# Side-chain substitutions in a minibinder against bacterial riboflavin synthase

The binder covers a surface of bacterial riboflavin synthase made of several β-strands, the loops beside them and two flanking helical segments. Exposed hydrophobic side chains lie there among small polar residues and acidic groups. All structures and binding effects described here come from computational models of the complex, and none is measured.

Target sequence: MFTGIVQGTAKVVSIDDKPNFRTHVVELPAHMLEGLETGASVANNGCCLTVTEINGARISFDLMKETLRITNLGDIQVGDEVNVERAAKFSDEIGGI

Starting binder, 85 residues: SKKKLRRALYPIVNQILQNADFDEEERAYLLRQFKPKIKYLVKKGVSKEDVERVVDMLFDMAGGHFDFDEEIKEEAVDMLRDVVQ

Co-folded model of the target and the binder:
């Protein structure tokens, strides 16, 4: 798999509103976890976000309030599912952006 | 080397963060994004063919909030290109 996008759906398992940003924690399907590291890019409903924390299958993303305002991620509630996409290789991750 | 790459990436990010249009909240958020991203890029390494895309990505992380001067982005590209293989 060399130009492929690895994709699936992930359930939002927690949302934490902070003064400066919101944190979404999503549960990624197992096939998307291999090789995933903090700092990697993962699209959530087409919005490219940076992985800030990994706890097993639960992956954390921080979202700025402006991102919440201009995307449908601002309407997300715990229990909702989001589309998730990542590149199979680091070189595709950089080239895909 | 990883040391050289880290030493180039931090000044680039600092230049982005010092943009006068950011308020304290935006700067704090971006710092939380940039730290793990820099660590990740240093770990993976950056090739010369990817330098421009990496710089574009770093500036795009600062998002649609700001029109960055193209000259500033070009200076960042030159800086990063000098340290990668």
């Amino acid at each position: 798999m060399f130009t492929g996008i690895v994709q699936g759906t992930a359930k939002v398992v927690s949302i934490d509103d902070k003064p400066n940003f919101r944190t979404h924690v999503v549960e990624l399907p197992a096939h998307m976890l291999e090789g995933l590291e903090t700092g990697a890019s993962v699209a959530n409903n087409g919005c490219c976000l940076t992985v800030t924390e990994i706890n097993g299958a639960r992956i954390s993303f921080d979202l700025m309030k402006e991102t919440l305002r201009i995307t449908n991620l601002g309407d997300i509630q715990v229990g909702d599912e989001v589309n998730v996409e990542r590149a199979a290789k680091f070189s595709d991750e950089i080239g895909g952006i | 080397s990883k040391k050289k790459l880290r030493r180039a990436l931090y000044p680039i990010v600092n230049q982005i963060l010092q943009n006068a249009d950011f308020d304290e909240e935006e700067r704090a958020y971006l710092l939380r994004q940039f730290k793990p991203k820099i660590k990740y890029l240093v770990k993976k390494g950056v090739s010369k063919e990817d330098v421009e895309r990496v710089v574009d990505m770093l500036f795009d992380m600062a998002g649609g909030h700001f029109d960055f001067d193209e000259e500033i982005k070009e200076e960042a590209v030159d800086m990063l290109r000098d340290v990668v293989q």

In the starting model, helix 2 of the binder runs across this surface, from target N20, F21, D62 and M64 at one end to target E37, F90 and E93 at the other. Binder helix 3 rests against target I94. Every substitution is made in the binder, and each mutant is compared with the template, meaning the best design up to that point.

## K37P and V54L

Together, K37P and V54L are predicted to weaken binding severely. In the template, binder K37 hydrogen-bonds to target S41 and the backbone of target G39, while binder V54 touches target I94. The mutant cannot be placed reliably on the target, so its contacts are unknown. Proline cannot donate these bonds and may distort helix 2, although the larger leucine could also contribute. The starting design remains the template.

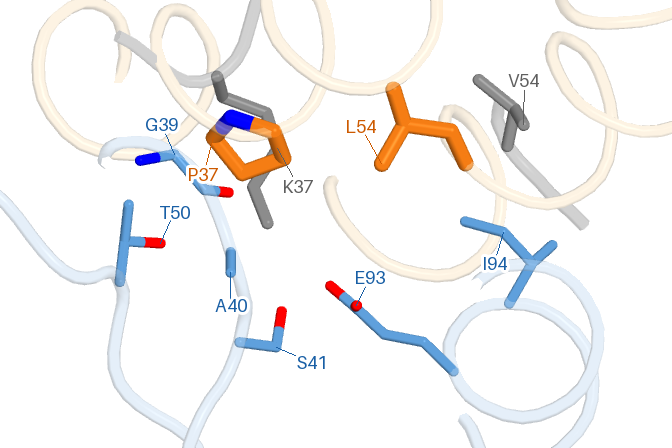
K37P and V54L, laid onto the template's pose near target G39, S41 and I94, with old side chains gray, new ones orange and target residues blue. Here and below, any dashes link polar atoms that lie close in one sampled model; only those that persist from model to model count as bonds in the text.

## Y29M

Predicted affinity rises with Y29M. The tyrosine in helix 2 lies against target F21, D62, L63 and M64, and methionine keeps all of these but L63. Nearby, binder D23 gains a hydrogen bond to target N20, and binder R32 leaves target F21. A flexible, nonpolar chain may fit this largely hydrophobic patch better than a rigid ring. This mutant becomes the template.

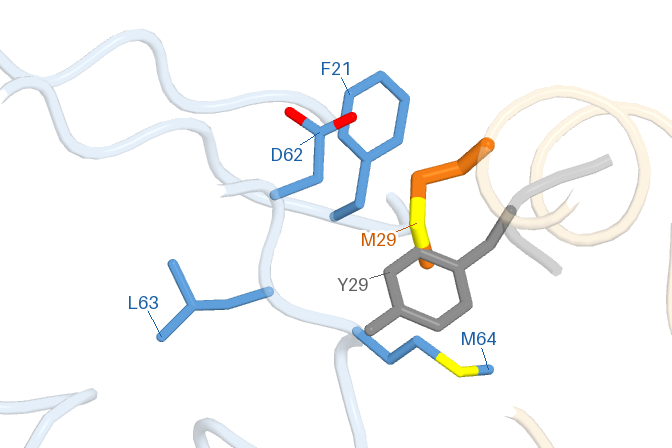
Y29M beside target F21, D62, L63 and M64.

## M57E and A76L

The modelled interface deteriorates sharply with M57E and A76L. Binder M57, in helix 3, trades its contact with target I94 and I97 for a glutamate hydrogen bond to target S41. Position 76 has no consistent target contact in either form. Replacing hydrophobic packing with a charge is the likelier cause, but an effect of leucine on the binder's fold is not excluded. Neither substitution is kept.

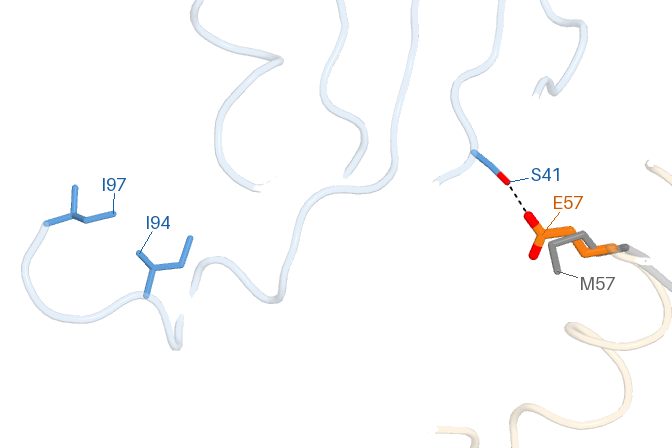
M57E with target S41, I94 and I97.

## P36I and V83A

The pair P36I and V83A is predicted to strengthen binding. Proline in helix 2 touches target T38, whereas isoleucine also reaches target T52, and binder Q33 gains a hydrogen bond to the backbone of target D62. Position 83, in helix 4, stays off the interface. Isoleucine plausibly covers the threonine methyl groups and allows a more regular helix, though it is not tested alone. Both substitutions enter the template.

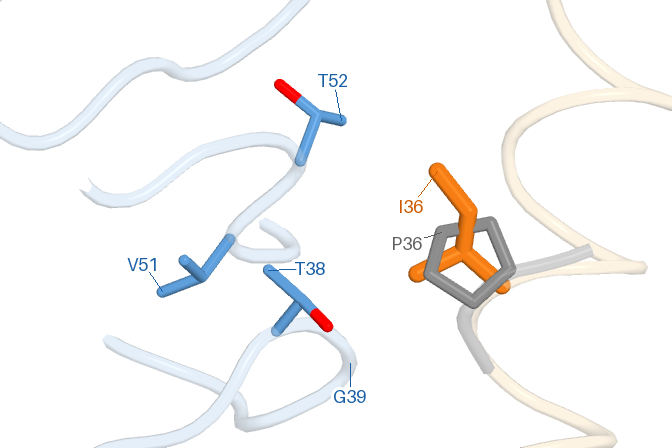
P36I near target T38 and T52.

## L17I

L17I leaves predicted affinity essentially unchanged. Neither side chain at this helix 1 position holds a contact with the target, and the exchange conserves size and hydrophobicity. The template keeps leucine.

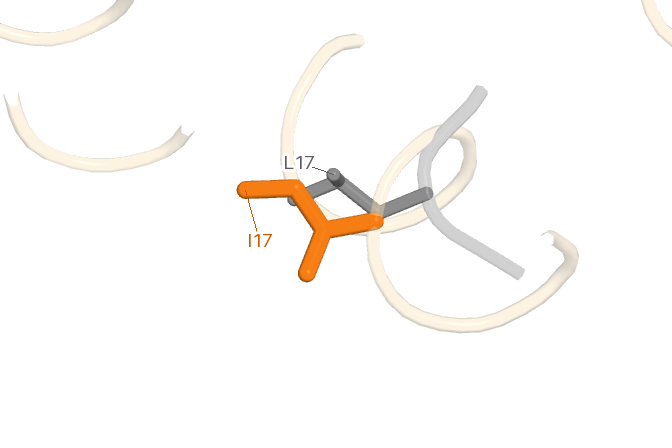
L17I, with no target residue close enough to draw.

## F22W

F22W is predicted to be tolerated, without a clear gain. Both aromatic rings rest on target M64 from the loop before helix 2, and binder E26 also meets M64 in the mutant. The larger ring itself finds no new partner, which may explain the neutral result. Phenylalanine stays.

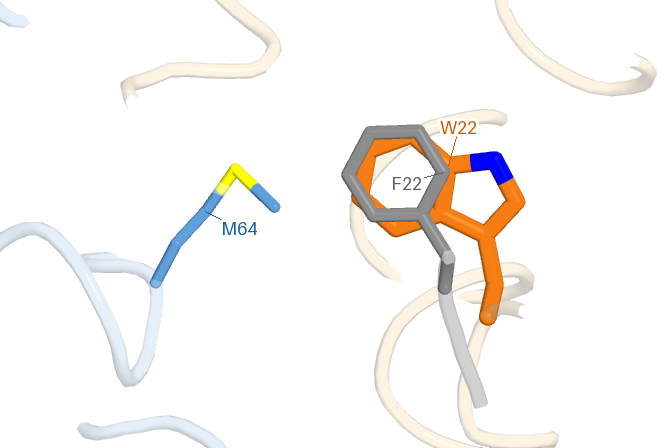
F22W against target M64.

## R32Q and R53P

With R32Q and R53P, the modelled interface is about as good as before. Glutamine gives up the salt bridge from binder R32 to target D62. In helix 3, R53 has no persistent contact in this template, while proline touches target I94, and binder H65 comes against target E66. The salt bridge appears dispensable, unless these gains offset its loss. The template is unchanged.

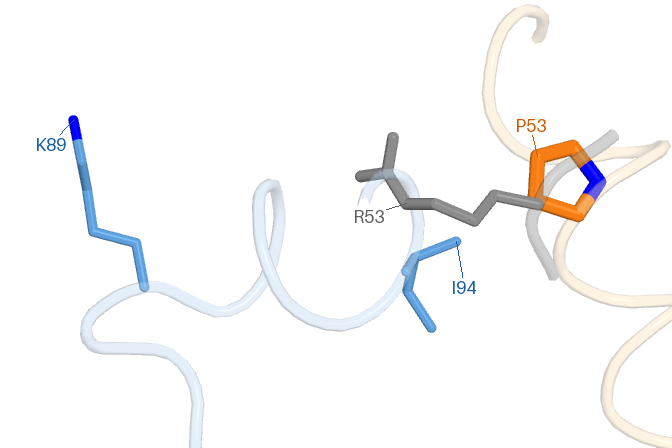
R53P near target K89 and I94.

## L30V and R32E

Combining L30V with R32E makes little difference to predicted binding. Valine preserves the contact of binder L30 with target M64, while glutamate loses the salt bridge to target D62. Target K65 gains a salt bridge from binder D23 and a backbone hydrogen bond from binder E26. Even charge reversal at position 32 thus seems acceptable, possibly with compensation. The pair is not adopted.

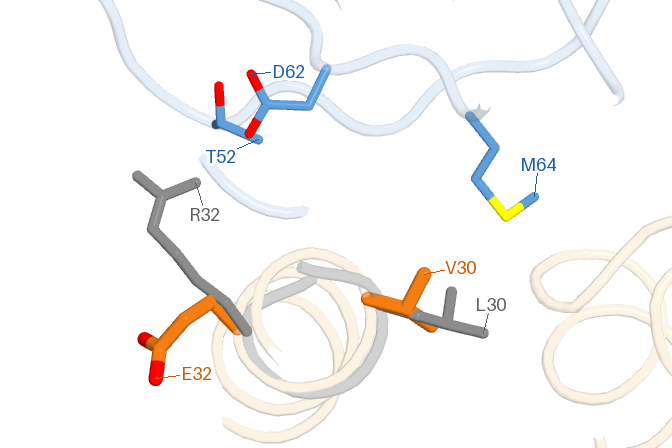
L30V and R32E with target T52, D62 and M64.

## K37M and H65E

Predicted affinity falls steeply with K37M and H65E. Methionine retains the lysine's contact with target T50 but cannot reproduce its hydrogen bonds to target G39 and S41. Binder H65, in a loop, only grazes target E66; glutamate presses against that like charge while forming a salt bridge with target R69. The lost hydrogen bonds are a plausible cause, as with K37P, but repulsion may add to the cost. Both substitutions are discarded.

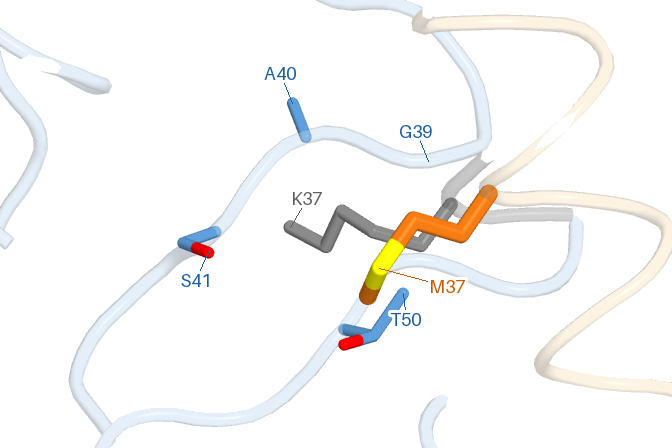
K37M beside target G39, A40, S41 and T50.

## R32Y and Y40L

R32Y with Y40L is predicted to be highly damaging. Tyrosine at position 32 exchanges the salt bridge to target D62 for contact with target T52. Binder Y40 spans target E37, G39, A40, F90 and E93 and hydrogen-bonds to E93, whereas leucine reaches neither F90 nor E93. Since other replacements of R32 are tolerated, losing the ring and hydroxyl at position 40 probably matters more. The template stands.

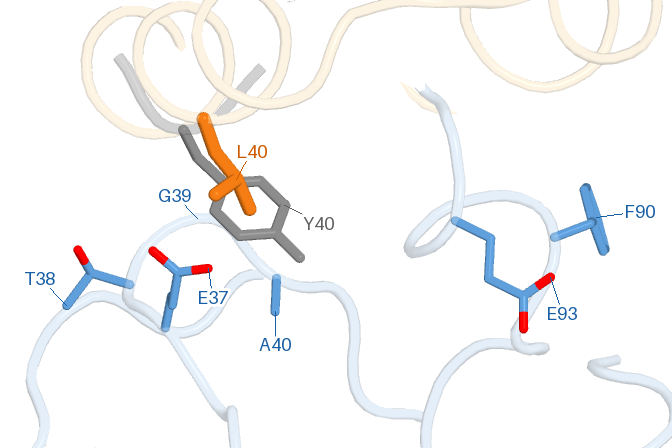
Y40L among target E37, G39, A40, F90 and E93.

## L30Y and I36E

L30Y and I36E together are predicted to weaken binding greatly. Tyrosine still touches target M64, but binder F22 no longer does. Glutamate replaces the isoleucine's packing against target T38 and T52 with a hydrogen bond to T38, and binder K43 settles against target E37. Crowding at M64 and loss of nonpolar cover over the threonines could each contribute. Neither is carried forward.

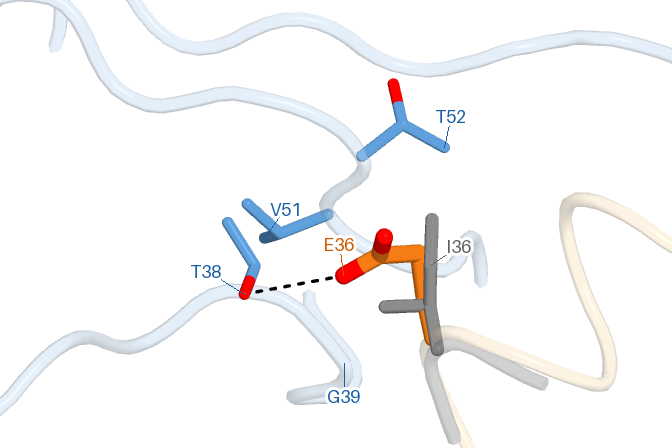
I36E near target T38 and T52.

## L30F and K48E

The modelled interface deteriorates with L30F and K48E. Phenylalanine keeps the leucine's contact with target M64, and binder F22 again loses its own. Position 48, in helix 3, lies clear of the target before and after. Both aromatic replacements at position 30 thus coincide with the loss of the F22 contact, suggesting limited room, although neither is tested alone. The template is retained.

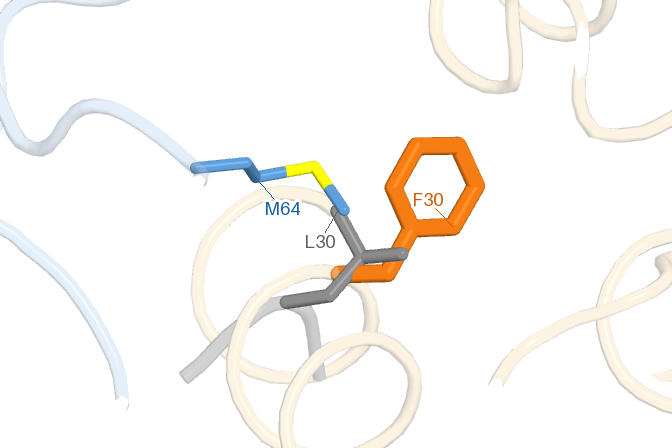
L30F against target M64.

## K3L and Q33D

K3L with Q33D is predicted to be advantageous. Position 3, in helix 1, does not engage the target. Aspartate at position 33 stays against target D62 but loses the glutamine's backbone hydrogen bond and brings like charges together, while binder E26 gains contact with target M64. These contacts do not readily explain the improvement, and neither substitution can be credited alone. The mutant becomes the template.

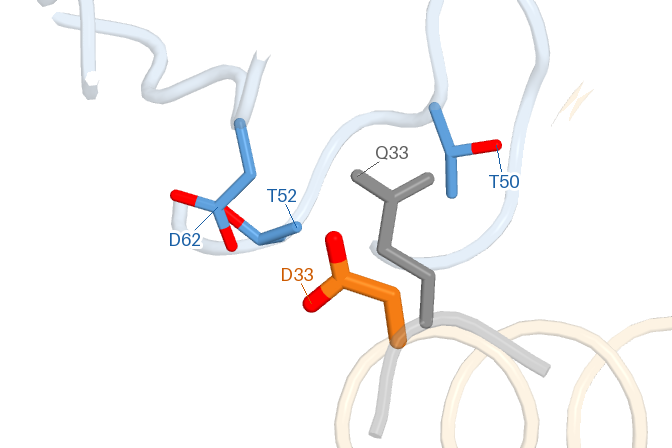
Q33D with target T50, T52 and D62.

## E70P and I72L

Predicted affinity holds steady with E70P and I72L. Both positions belong to helix 4, and none of the old or new side chains maintains a target contact, which fits the lack of effect. The substitutions are not kept.

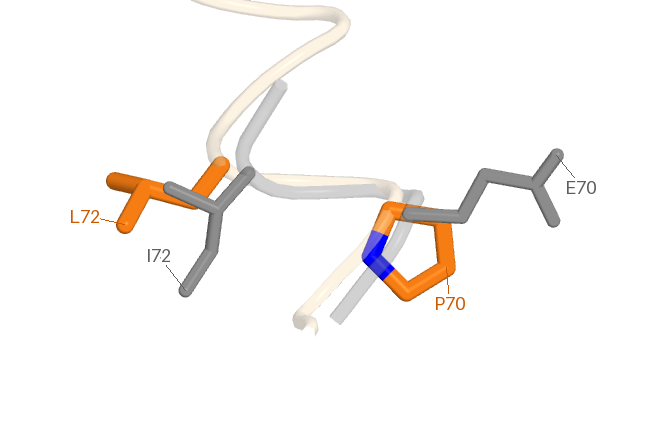
E70P and I72L, with no target residue near enough to show.

## D60Q and V77A

D60Q and V77A are predicted to be tolerated, with no evident benefit. Unlike the aspartate it replaces in helix 3, glutamine just reaches target C48, while position 77 in helix 4 remains off the interface. So marginal a contact probably adds little, and the template stays as it is.

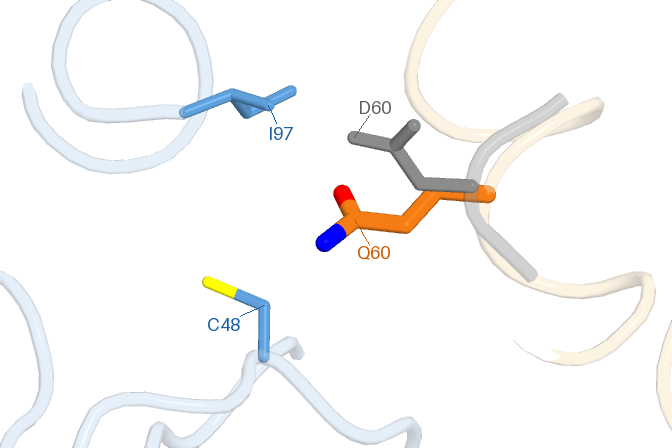
D60Q near target C48 and I97.

## Q15R and D23S

The modelled interface neither improves nor deteriorates appreciably with Q15R and D23S. Position 15, in helix 1, has no lasting target contact. Binder D23 lies against target N20 and hydrogen-bonds to it, whereas the shorter serine only brushes it. This peripheral bond therefore seems to contribute little. The pair is set aside.

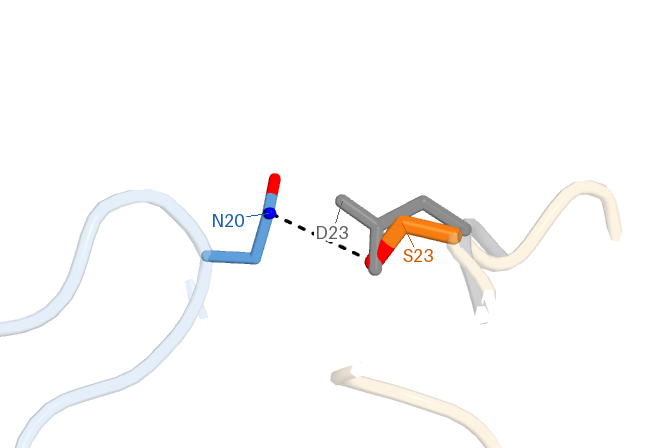
D23S beside target N20.

## I36S and G64V

Predicted affinity falls with I36S and G64V. Serine only skims target T38 and G39, where isoleucine covers target T38 and T52. In the binder's loop, valine loses the glycine's faint contact with target E66. Binder M61 gains contact with target T50, and binder D23 no longer rests on target N20. The result fits a preference for nonpolar bulk at position 36, though replacing glycine may also strain the loop. Neither substitution is adopted.

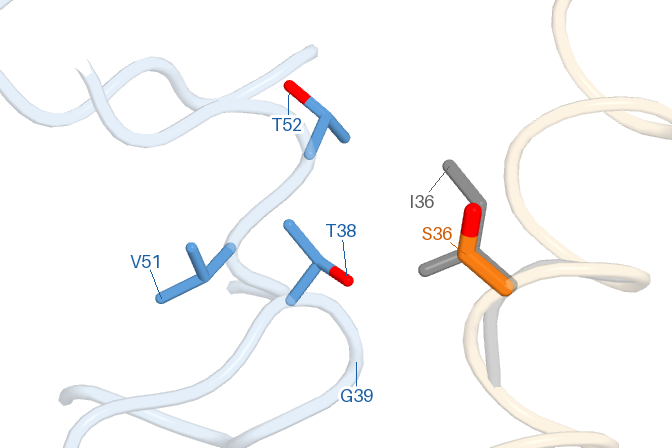
I36S near target T38, G39 and T52.

## D67Y

D67Y is predicted to weaken binding drastically, although neither side chain at this loop position holds a target contact. Elsewhere, binder D23 leaves target N20 and binder M29 leaves target D62, while binder E25 forms a salt bridge with target K18 and binder E26 hydrogen-bonds to target N20. Direct contacts do not explain the loss; the aspartate may support the loop's shape and hence the pose. The template keeps D67.

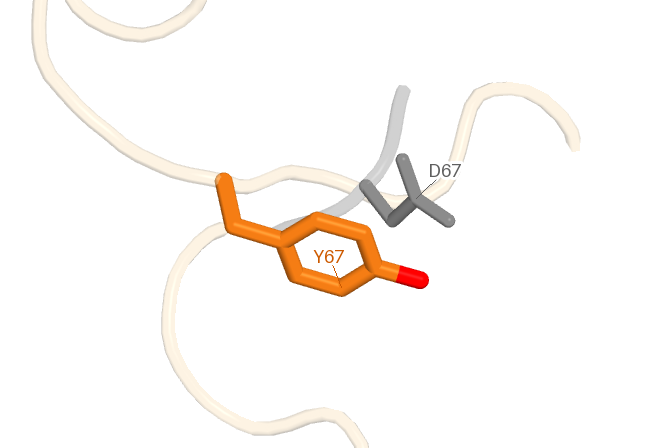
D67Y, with the old binder laid onto the new pose and no target residue close enough to draw.

## The final design and what the target favors

The best design carries K3L, Y29M, Q33D, P36I and V83A. Its predicted binding is far better than that of the starting design, and its interface is modelled with confidence.

Final binder: SKLKLRRALYPIVNQILQNADFDEEERAMLLRDFKIKIKYLVKKGVSKEDVERVVDMLFDMAGGHFDFDEEIKEEAVDMLRDAVQ

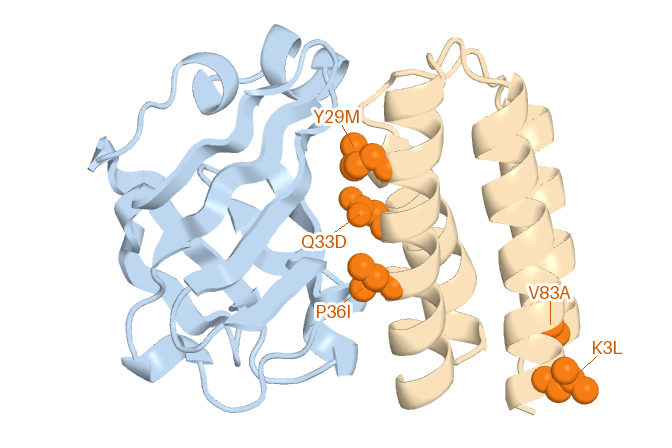
The final complex, with the target pale blue, the binder pale orange and side chains that differ from the start as orange spheres.

The predictions favor an interface carried by binder helix 2, with nonpolar side chains of suitable size. Methionine is preferred to tyrosine at position 29, against target F21 and M64, and is the only gain traced to a single substitution. Target M64 is also served by an aromatic residue at binder position 22 and a modest aliphatic one at 30. Isoleucine at 36 suits target T38 and T52.

The favored polar anchors are binder K37, bonding to target G39 and S41, and binder Y40, reaching target F90 and E93. In helix 3, the models favor hydrophobic M57 against target I94. Binder L41 and K44 against target F90, and the salt bridges from binder K43 and K44 to target E37, are present in the final model but untested. The polar contacts of binder D23 and R32 appear more expendable.

The predictions argue against aromatic rings at binder position 30, small polar or acidic residues at 36, loss of hydrogen bonding at 37, leucine at 40 and glutamate at 57, although each of these inferences rests on paired substitutions. They also disfavor tyrosine in place of binder D67, despite its lack of direct contact with the target.